Target, the NifU N-terminal domain-containing protein of NIF system FeS cluster assembly, from Pseudomonadota: MFSMGYSLEVQQRFHSPQRVGEFAAGTPGLVTGEAEDRTLNVWVRVQVQVVGTVIRSVRYRVFGCPHMLAAAGWVAEALQGRESHTMRELDVHEMREILDAPVEKLGKLLVLEDALQACWQAHFVSAQAQKGS

Starting binder, a helical miniprotein of 81 residues: QDPLDRFFTPERVRDGVLEYLTEVVGTDLAARPPTPEERAEFRRALEIFERATVKIYEEQGLPDPEAVRRIVRAVRAELLP

Backbone model:
């Protein structure tokens, strides 16, 4: 009998990933966050399209294990339609619980959180520049 | 150069394949030859992983998703001759 060692949530997202890719250059309201860890063998880029204060759409590209691809897909789904400040509020313990990921994966999930924080910082800077203009 | 293209190397893909097999089977593949039952499990796991990974790389628009297929098949041939 084949055993995957992954939760159903991870297996489903790994086999049928949604929202992968990137937005076209020049897409209005776009912010991009990227992070990597060479030792953990993870690279993540997340792009978030924000209209006003609402996240309209999210896309991502990932190099990493099945947990990382599933985490990015879940994050992209969870952020869509939410207030833009949600980008800084998703935490790794919630991700781990949803995915039923072993604690050893927390370091990899922190790389995804770093990419989201970068998205938030880019959004915050852009929002401040609009206020001052 | 896109950072993903720079990060995406055969060595990293191979390490990911080996990590996947260890997590699925729960056995250190380098420690000893697999049993016949383990070989069947490894074969099924690698077929699933190959299809899913190639599909994911194609969907992400990576320049050479067939490199992933080649690496997975090379690992299979090495471990399951």
């Amino acid at each position: 009998m084949f055993s995957m060692g992954y939760s159903l949530e991870v297996q489903q997202r790994f086999h049928s990933p949604q929202r992968v890719g990137e937005f076209a250059a020049g897409t209005p309201g776009l912010v991009t966050g990227e992070a990597e860890d060479r030792t953990l063998n993870v690279w993540v880029r997340v792009q978030v399209q924000v209209v006003g204060t609402v996240i309209r759409s999210v896309r991502y590209r990932v190099f990493g294990c099945p947990h990382m691809l599933a985490a990015a897909g879940w994050v992209a789904e969870a952020l869509q339609g939410r207030e833009s400040h949600t980008m800084r509020e998703l935490d790794v313990h919630e991700m781990r619980e949803i995915l039923d990921a072993p604690v050893e994966k927390l370091g990899k999930l922190l790389v995804l959180e770093d990419a989201l924080q970068a998205c938030w910082q880019a959004h915050f800077v852009s929002a401040q520049a609009q206020k001052g203009s | 150069q896109d950072p993903l293209d720079r990060f995406f190397t055969p060595e990293r893909v191979r390490d990911g394949v080996l990590e996947y097999l260890t997590e699925v089977v729960g056995t250190d593949l380098a420690a000893r030859p697999p049993t016949p039952e383990e070989r069947a499990e490894f074969r099924r796991a690698l077929e699933i992983f190959e299809r899913a990974t190639v599909k994911i790389y194609e969907e992400q628009g990576l320049p050479d998703p067939e490199a992933v297929r080649r690496i997975v098949r090379a690992v299979r041939a090495e471990l399951l001759p």

The site centres on target strands that expose W43 and F63, bordered by E36, R38, N41 and R61. It extends to target F2, Y6 and F14, and to the positively charged K105 and K108. All structures and binding changes here are a computational model's predictions, not observations. Each round mutates the best binder so far, called the template.

## Round 1

What does R12W+E23D do to the starting binder?

Prediction: It binds much more weakly in the model and is set aside. Binder R12 lay against target R38 and hydrogen-bonded to its backbone, while its own backbone bonded to target N41. Tryptophan loses these interactions. Binder D23 keeps glutamate's contacts, so position 12 is the likelier cause.

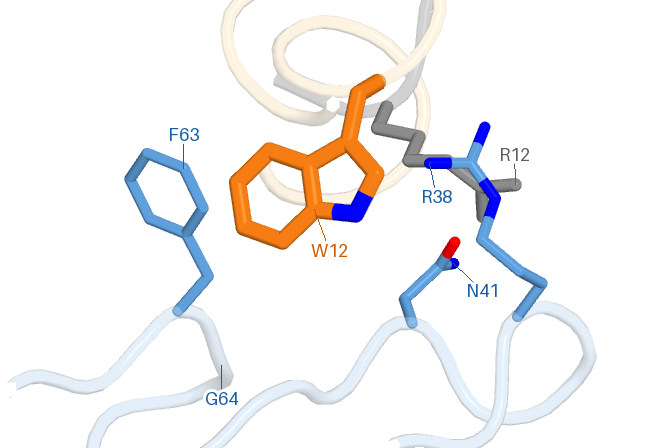
R12W beside target R38, N41 and F63, with the old side chain gray, the new one orange and target residues blue. The close-ups each come from a single predicted structure, whose polar contacts are dashed; the text follows the consensus of the predictions, so the two can differ.

## Round 2

How does R6S+E41A fare?

Prediction: Binding is expected to stay about the same, so the template stands. Serine removes a positive charge near target R38, and alanine only grazes target M1 where glutamate had no steady partner. Neither original charge seems important.

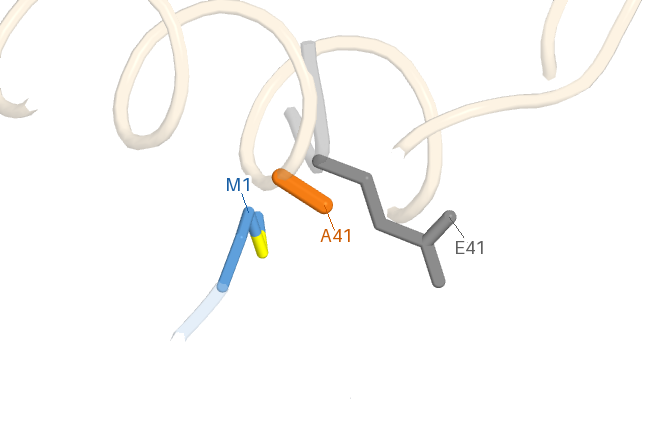
E41A near target M1.

## Round 3

What follows from F7I+I56M?

Prediction: The variant is about as likely to bind, by the model, and is not kept. Isoleucine retains target W43 and F63 but gives up phenylalanine's packing against E36, R38, N41 and V42. Methionine trades target F14 for V20. New salt bridges from binder R6 and R12 to target E36 may offset the losses, which include the salt bridges of binder D2.

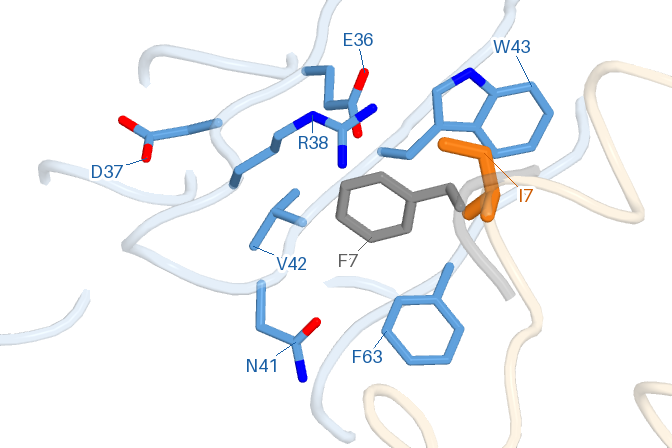
F7I among target E36, R38, N41, W43 and F63.

## Round 4

What happens with L4F+F8L+E19D+A52Y?

Prediction: This design is predicted to bind more weakly, and the template stays. Binder F4 adds contact with target F63, L8 keeps it, and binder Y52 reaches target H15. However, shortening binder E19 to aspartate breaks its salt bridges to target K105 and K108, which may outweigh the added packing.

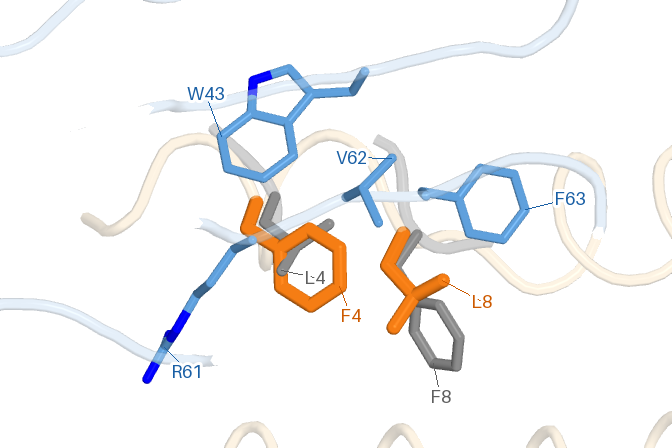
L4F+F8L beside target W43, R61 and F63.

## Round 5

How does R6N+R12D+D15H+E59Y affect binding?

Prediction: The model makes binding far less likely, and the mutations are dropped. Each gains something: binder N6 and D12 engage target R38, binder H15 bonds to target N41, and binder Y59 rests on target P17 and V20. Yet position 12 again loses its hydrogen bonds involving target R38 and N41, suggesting that its fit matters more than complementary charge.

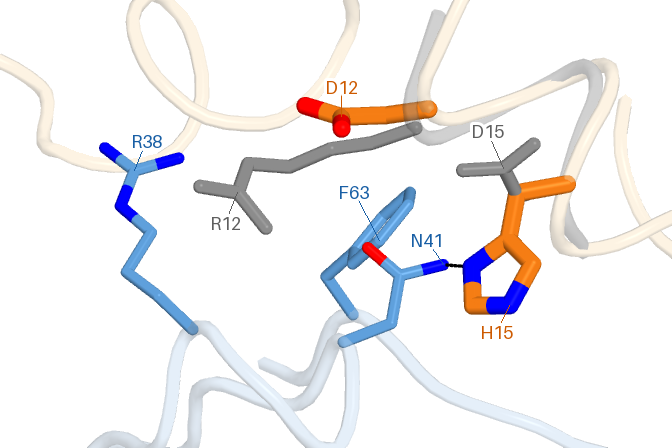
R12D+D15H with target R38, N41 and F63.

## Round 6

What comes of F7W+G16L?

Prediction: The binder is predicted to bind more tightly and becomes the template. Tryptophan lays a larger ring against the same target residues as phenylalanine. Leucine reaches target F63, G64 and C65, where glycine had no side chain to offer, and may also steady the helix. Binder L4 gains target R61 and F63. Fuller packing is a plausible reason, though neither mutation is tested alone.

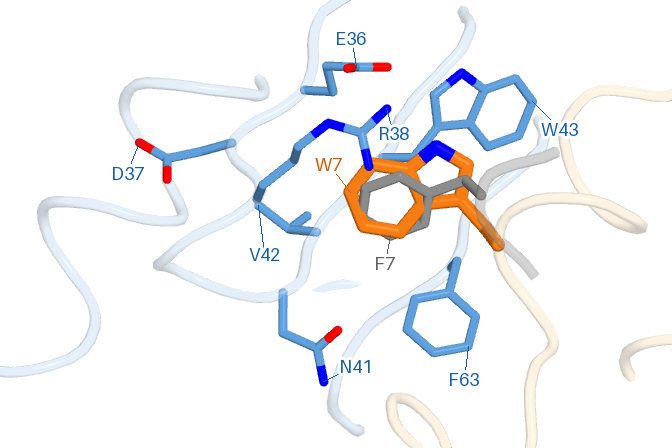
F7W among target E36, R38, N41, V42, W43 and F63.

## Round 7

What is the effect of L4P+I56T?

Prediction: Modelled binding is weaker, so the template holds. Proline keeps target W43 but loses leucine's contacts with R61 and F63. The smaller, polar threonine largely withdraws from target F14, P17 and L69, which isoleucine covered. Both mutations remove hydrophobic packing, and either could be responsible.

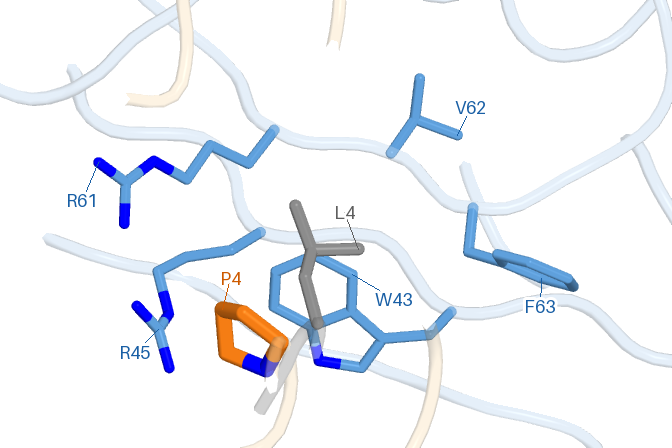
L4P near target W43, R61 and F63.

## Round 8

How does E23D+V24I+F49Y+T53S compare?

Prediction: It is expected to bind more tightly, and all four mutations carry forward. Binder D23 preserves the hydrogen bond to target Y6 and the salt bridge to K105. Isoleucine adds target F2 to valine's contact with Y6. Binder Y49 settles against target F14 and binder S53 brushes it, both from positions that lacked steady contact in the template. Better coverage of these aromatic rings may explain the gain.

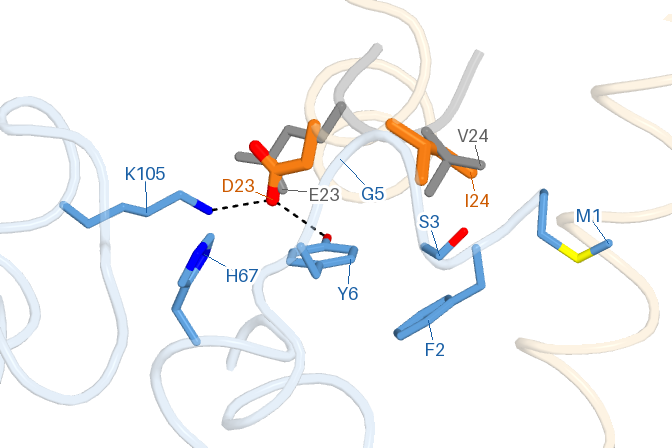
E23D+V24I beside target F2, Y6 and K105.

## Round 9

What does E41M+Y57W do?

Prediction: Computed binding is essentially unchanged, and neither mutation is kept. Methionine only skims target M4 from a previously unengaged position. Tryptophan meets target F63 as tyrosine did, so its extra bulk finds no new partner.

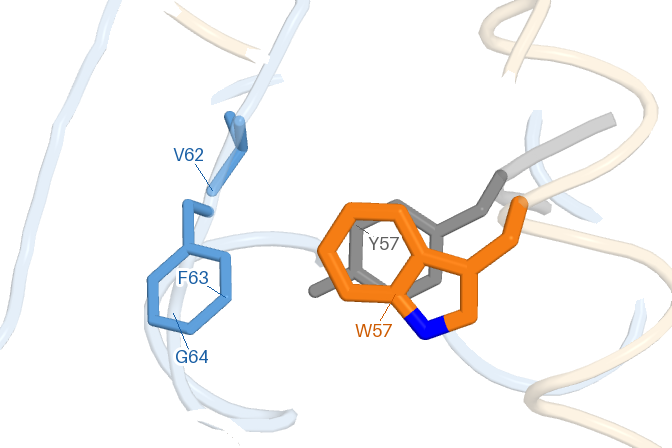
Y57W beside target V62, F63 and G64.

## Round 10

Where does D2N+L4S+W7F+E19L lead?

Prediction: By the model, this variant is less likely to bind, and the template remains. Neutralizing binder D2 and E19 removes salt bridges to target R61, K105 and K108. Serine gives up leucine's packing around target W43 and F63, and phenylalanine cannot supply tryptophan's hydrogen bond to target E36. Any of these losses could contribute.

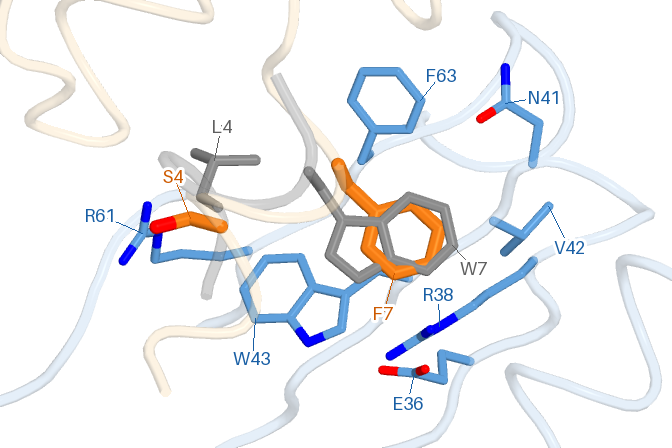
W7F+L4S with target E36, W43, R61 and F63.

## Round 11

How does the binder respond to W7R+Y57P+E59N+G61R?

Prediction: It is predicted to bind far more weakly, so nothing carries forward. Binder R7 pairs with target E36, but sits near the positive R38 and loses much of tryptophan's packing. Proline abandons target F63 and may distort its helix, while asparagine loosens contact with target V20. Binder R61 reaches target W43 but also meets the like charge of the target's own R61. The whole binder shifts, making the cause hard to isolate.

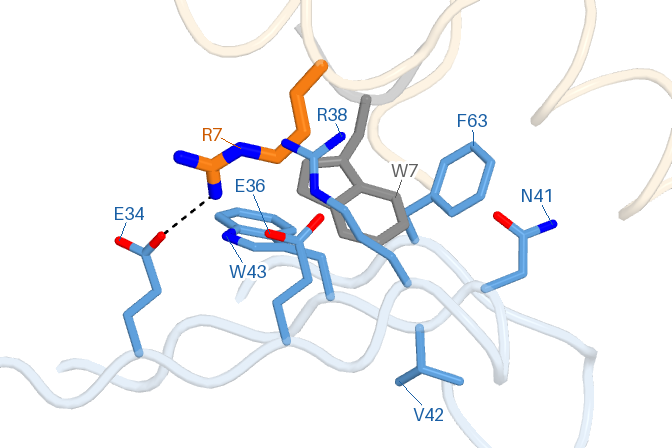
W7R among target E36, R38, W43 and F63.

## Round 12

What results from F8H+T25V's counterpart on this template, F8H+V25T?

Prediction: Tighter binding is expected, and this becomes the template. Histidine lies against target F63 as phenylalanine did, while threonine reaches target F2 where valine had no steady contact. Binder K55 and Y57 gain hydrogen bonds to the target backbone at H15 and G64, respectively. Some other contacts lapse, but the benefit may come partly from these indirect adjustments.

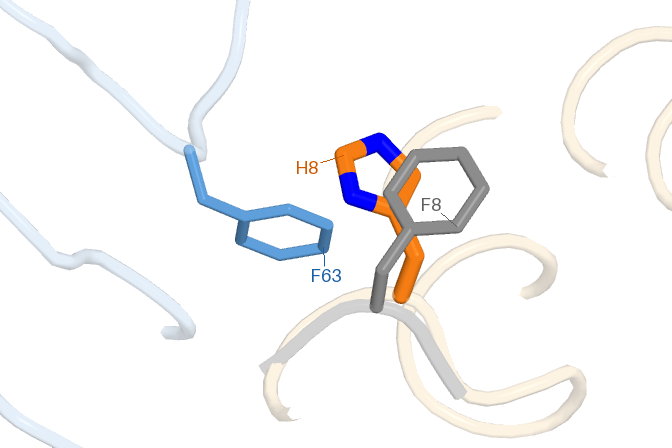
F8H beside target F63.

## Round 13

What happens with L16W+Q60I?

Prediction: The design is much less likely to bind, by the model, and is discarded. Tryptophan gains a bond to the backbone of target N41 but leaves C65. Isoleucine adds contact with target F63 but cannot replace glutamine's hydrogen bond to the backbone of V62. Binder L4 and H8 also lose packing, so crowding, the missing bond or both may be responsible.

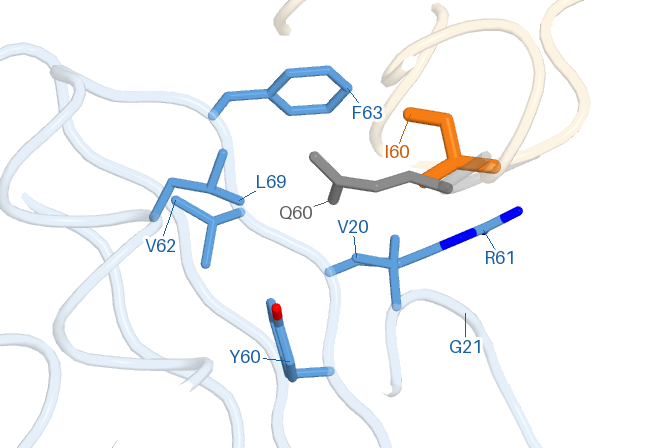
Q60I among target V20, R61, V62 and F63.

## Round 14

How does D15A+L62A fare?

Prediction: The model finds binding about equally likely, leaving the template in place. Binder positions 15 and 62 only graze target N41 and R61, respectively, before and after, so trimming them probably removes little of value.

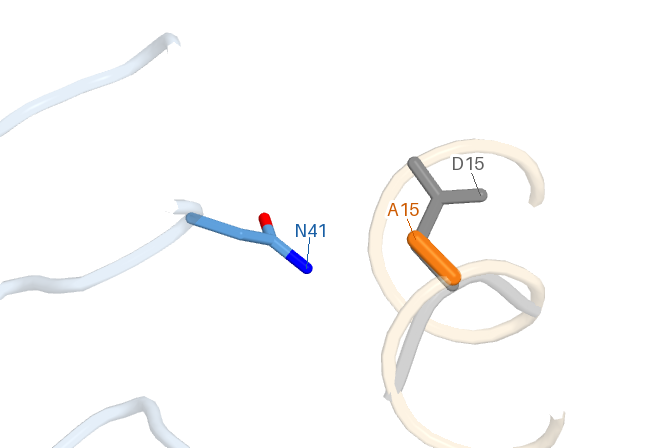
D15A near target N41.

## Round 15

What is the effect of D15N+L16Q+E19D+E59I?

Prediction: Expected binding is much the same, and the template is retained. Binder N15 stays marginal, and I59 gains contact with target V20. Glutamine keeps target F63 and bonds to the G64 backbone, perhaps compensating for leucine's lost packing. Unlike in round 4, binder D19 holds the salt bridges to target K105 and K108, suggesting that the pairing matters more than which acid supplies it.

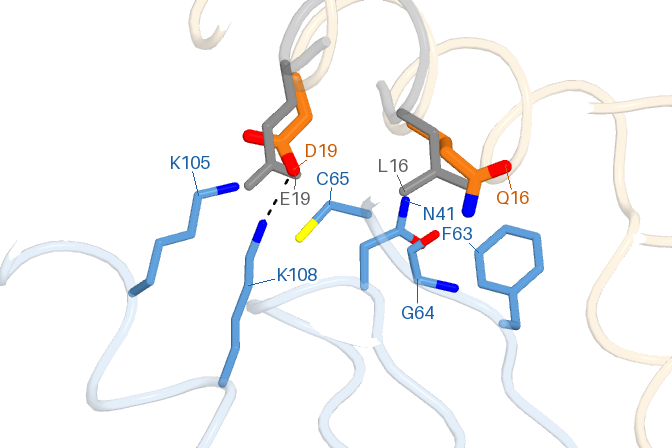
L16Q+E19D with target F63, G64, K105 and K108.

## Round 16

What follows from W7F+T25V?

Prediction: The pair is predicted to weaken binding and is not adopted. Phenylalanine touches the same target residues as tryptophan with a smaller ring, and valine loses target F2. This fits rounds 6 and 12, without showing which position matters more.

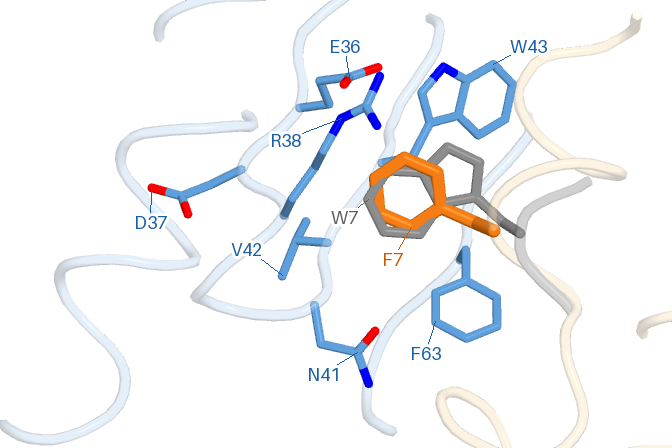
W7F among target E36, R38, N41, W43 and F63.

## Round 17

How does R12K+D15S compare?

Prediction: It binds about as tightly in the model, so the template stays. Serine, like aspartate, hardly meets target N41. Lysine loses arginine's packing there but keeps target F63 and the backbone hydrogen bond to N41. Tryptophan and aspartate both lost that bond at binder position 12, which may explain why lysine is tolerated.

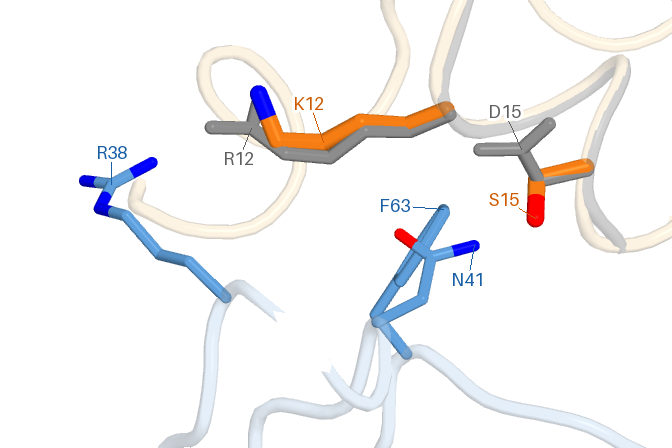
R12K+D15S beside target R38, N41 and F63.

## The resulting design

The best design comes from round 12 and carries F7W+F8H+G16L+E23D+V24I+V25T+F49Y+T53S. It is predicted to bind far more tightly than the starting binder, with a confidently modelled interface.

Final sequence: QDPLDRWHTPERVRDLVLEYLTDITGTDLAARPPTPEERAEFRRALEIYERASVKIYEEQGLPDPEAVRRIVRAVRAELLP

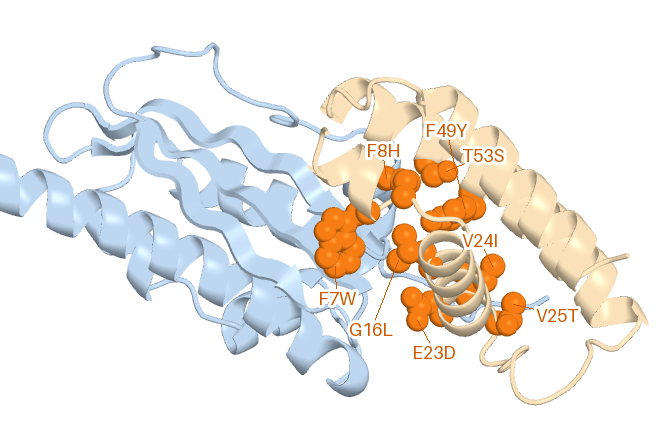
The final complex, with the target pale blue, the binder pale orange and side chains that differ from the start as orange spheres.

## What does this target want from a binder?

The predictions favor broad packing around target W43 and F63, supplied by binder L4, W7, L16 and an aromatic residue at 57, with H8 alongside. They also favor covering target F2, Y6 and F14 with binder T25, I24 and Y49, and placing a sizeable hydrophobic residue at binder 56 against target P17 and L69. Because the mutations came in groups, these individual roles are inferences.

The favored polar anchors are arginine or lysine at binder 12 beside target N41, glutamine at binder 60 for the target's V62 backbone, and acids at binder 2, 19 and 23 facing target R61, K105 and K108. Binder positions 6, 15, 41, 59 and 62 appear more permissive, and 16 can accept glutamine.

The model's results argue against proline in the contacting helices, small polar residues at binder 4 or 56, arginine at 7, tryptophan or aspartate at 12, and L16W+Q60I. New contacts seem to help predicted binding most when the central packing and polar anchors stay in place.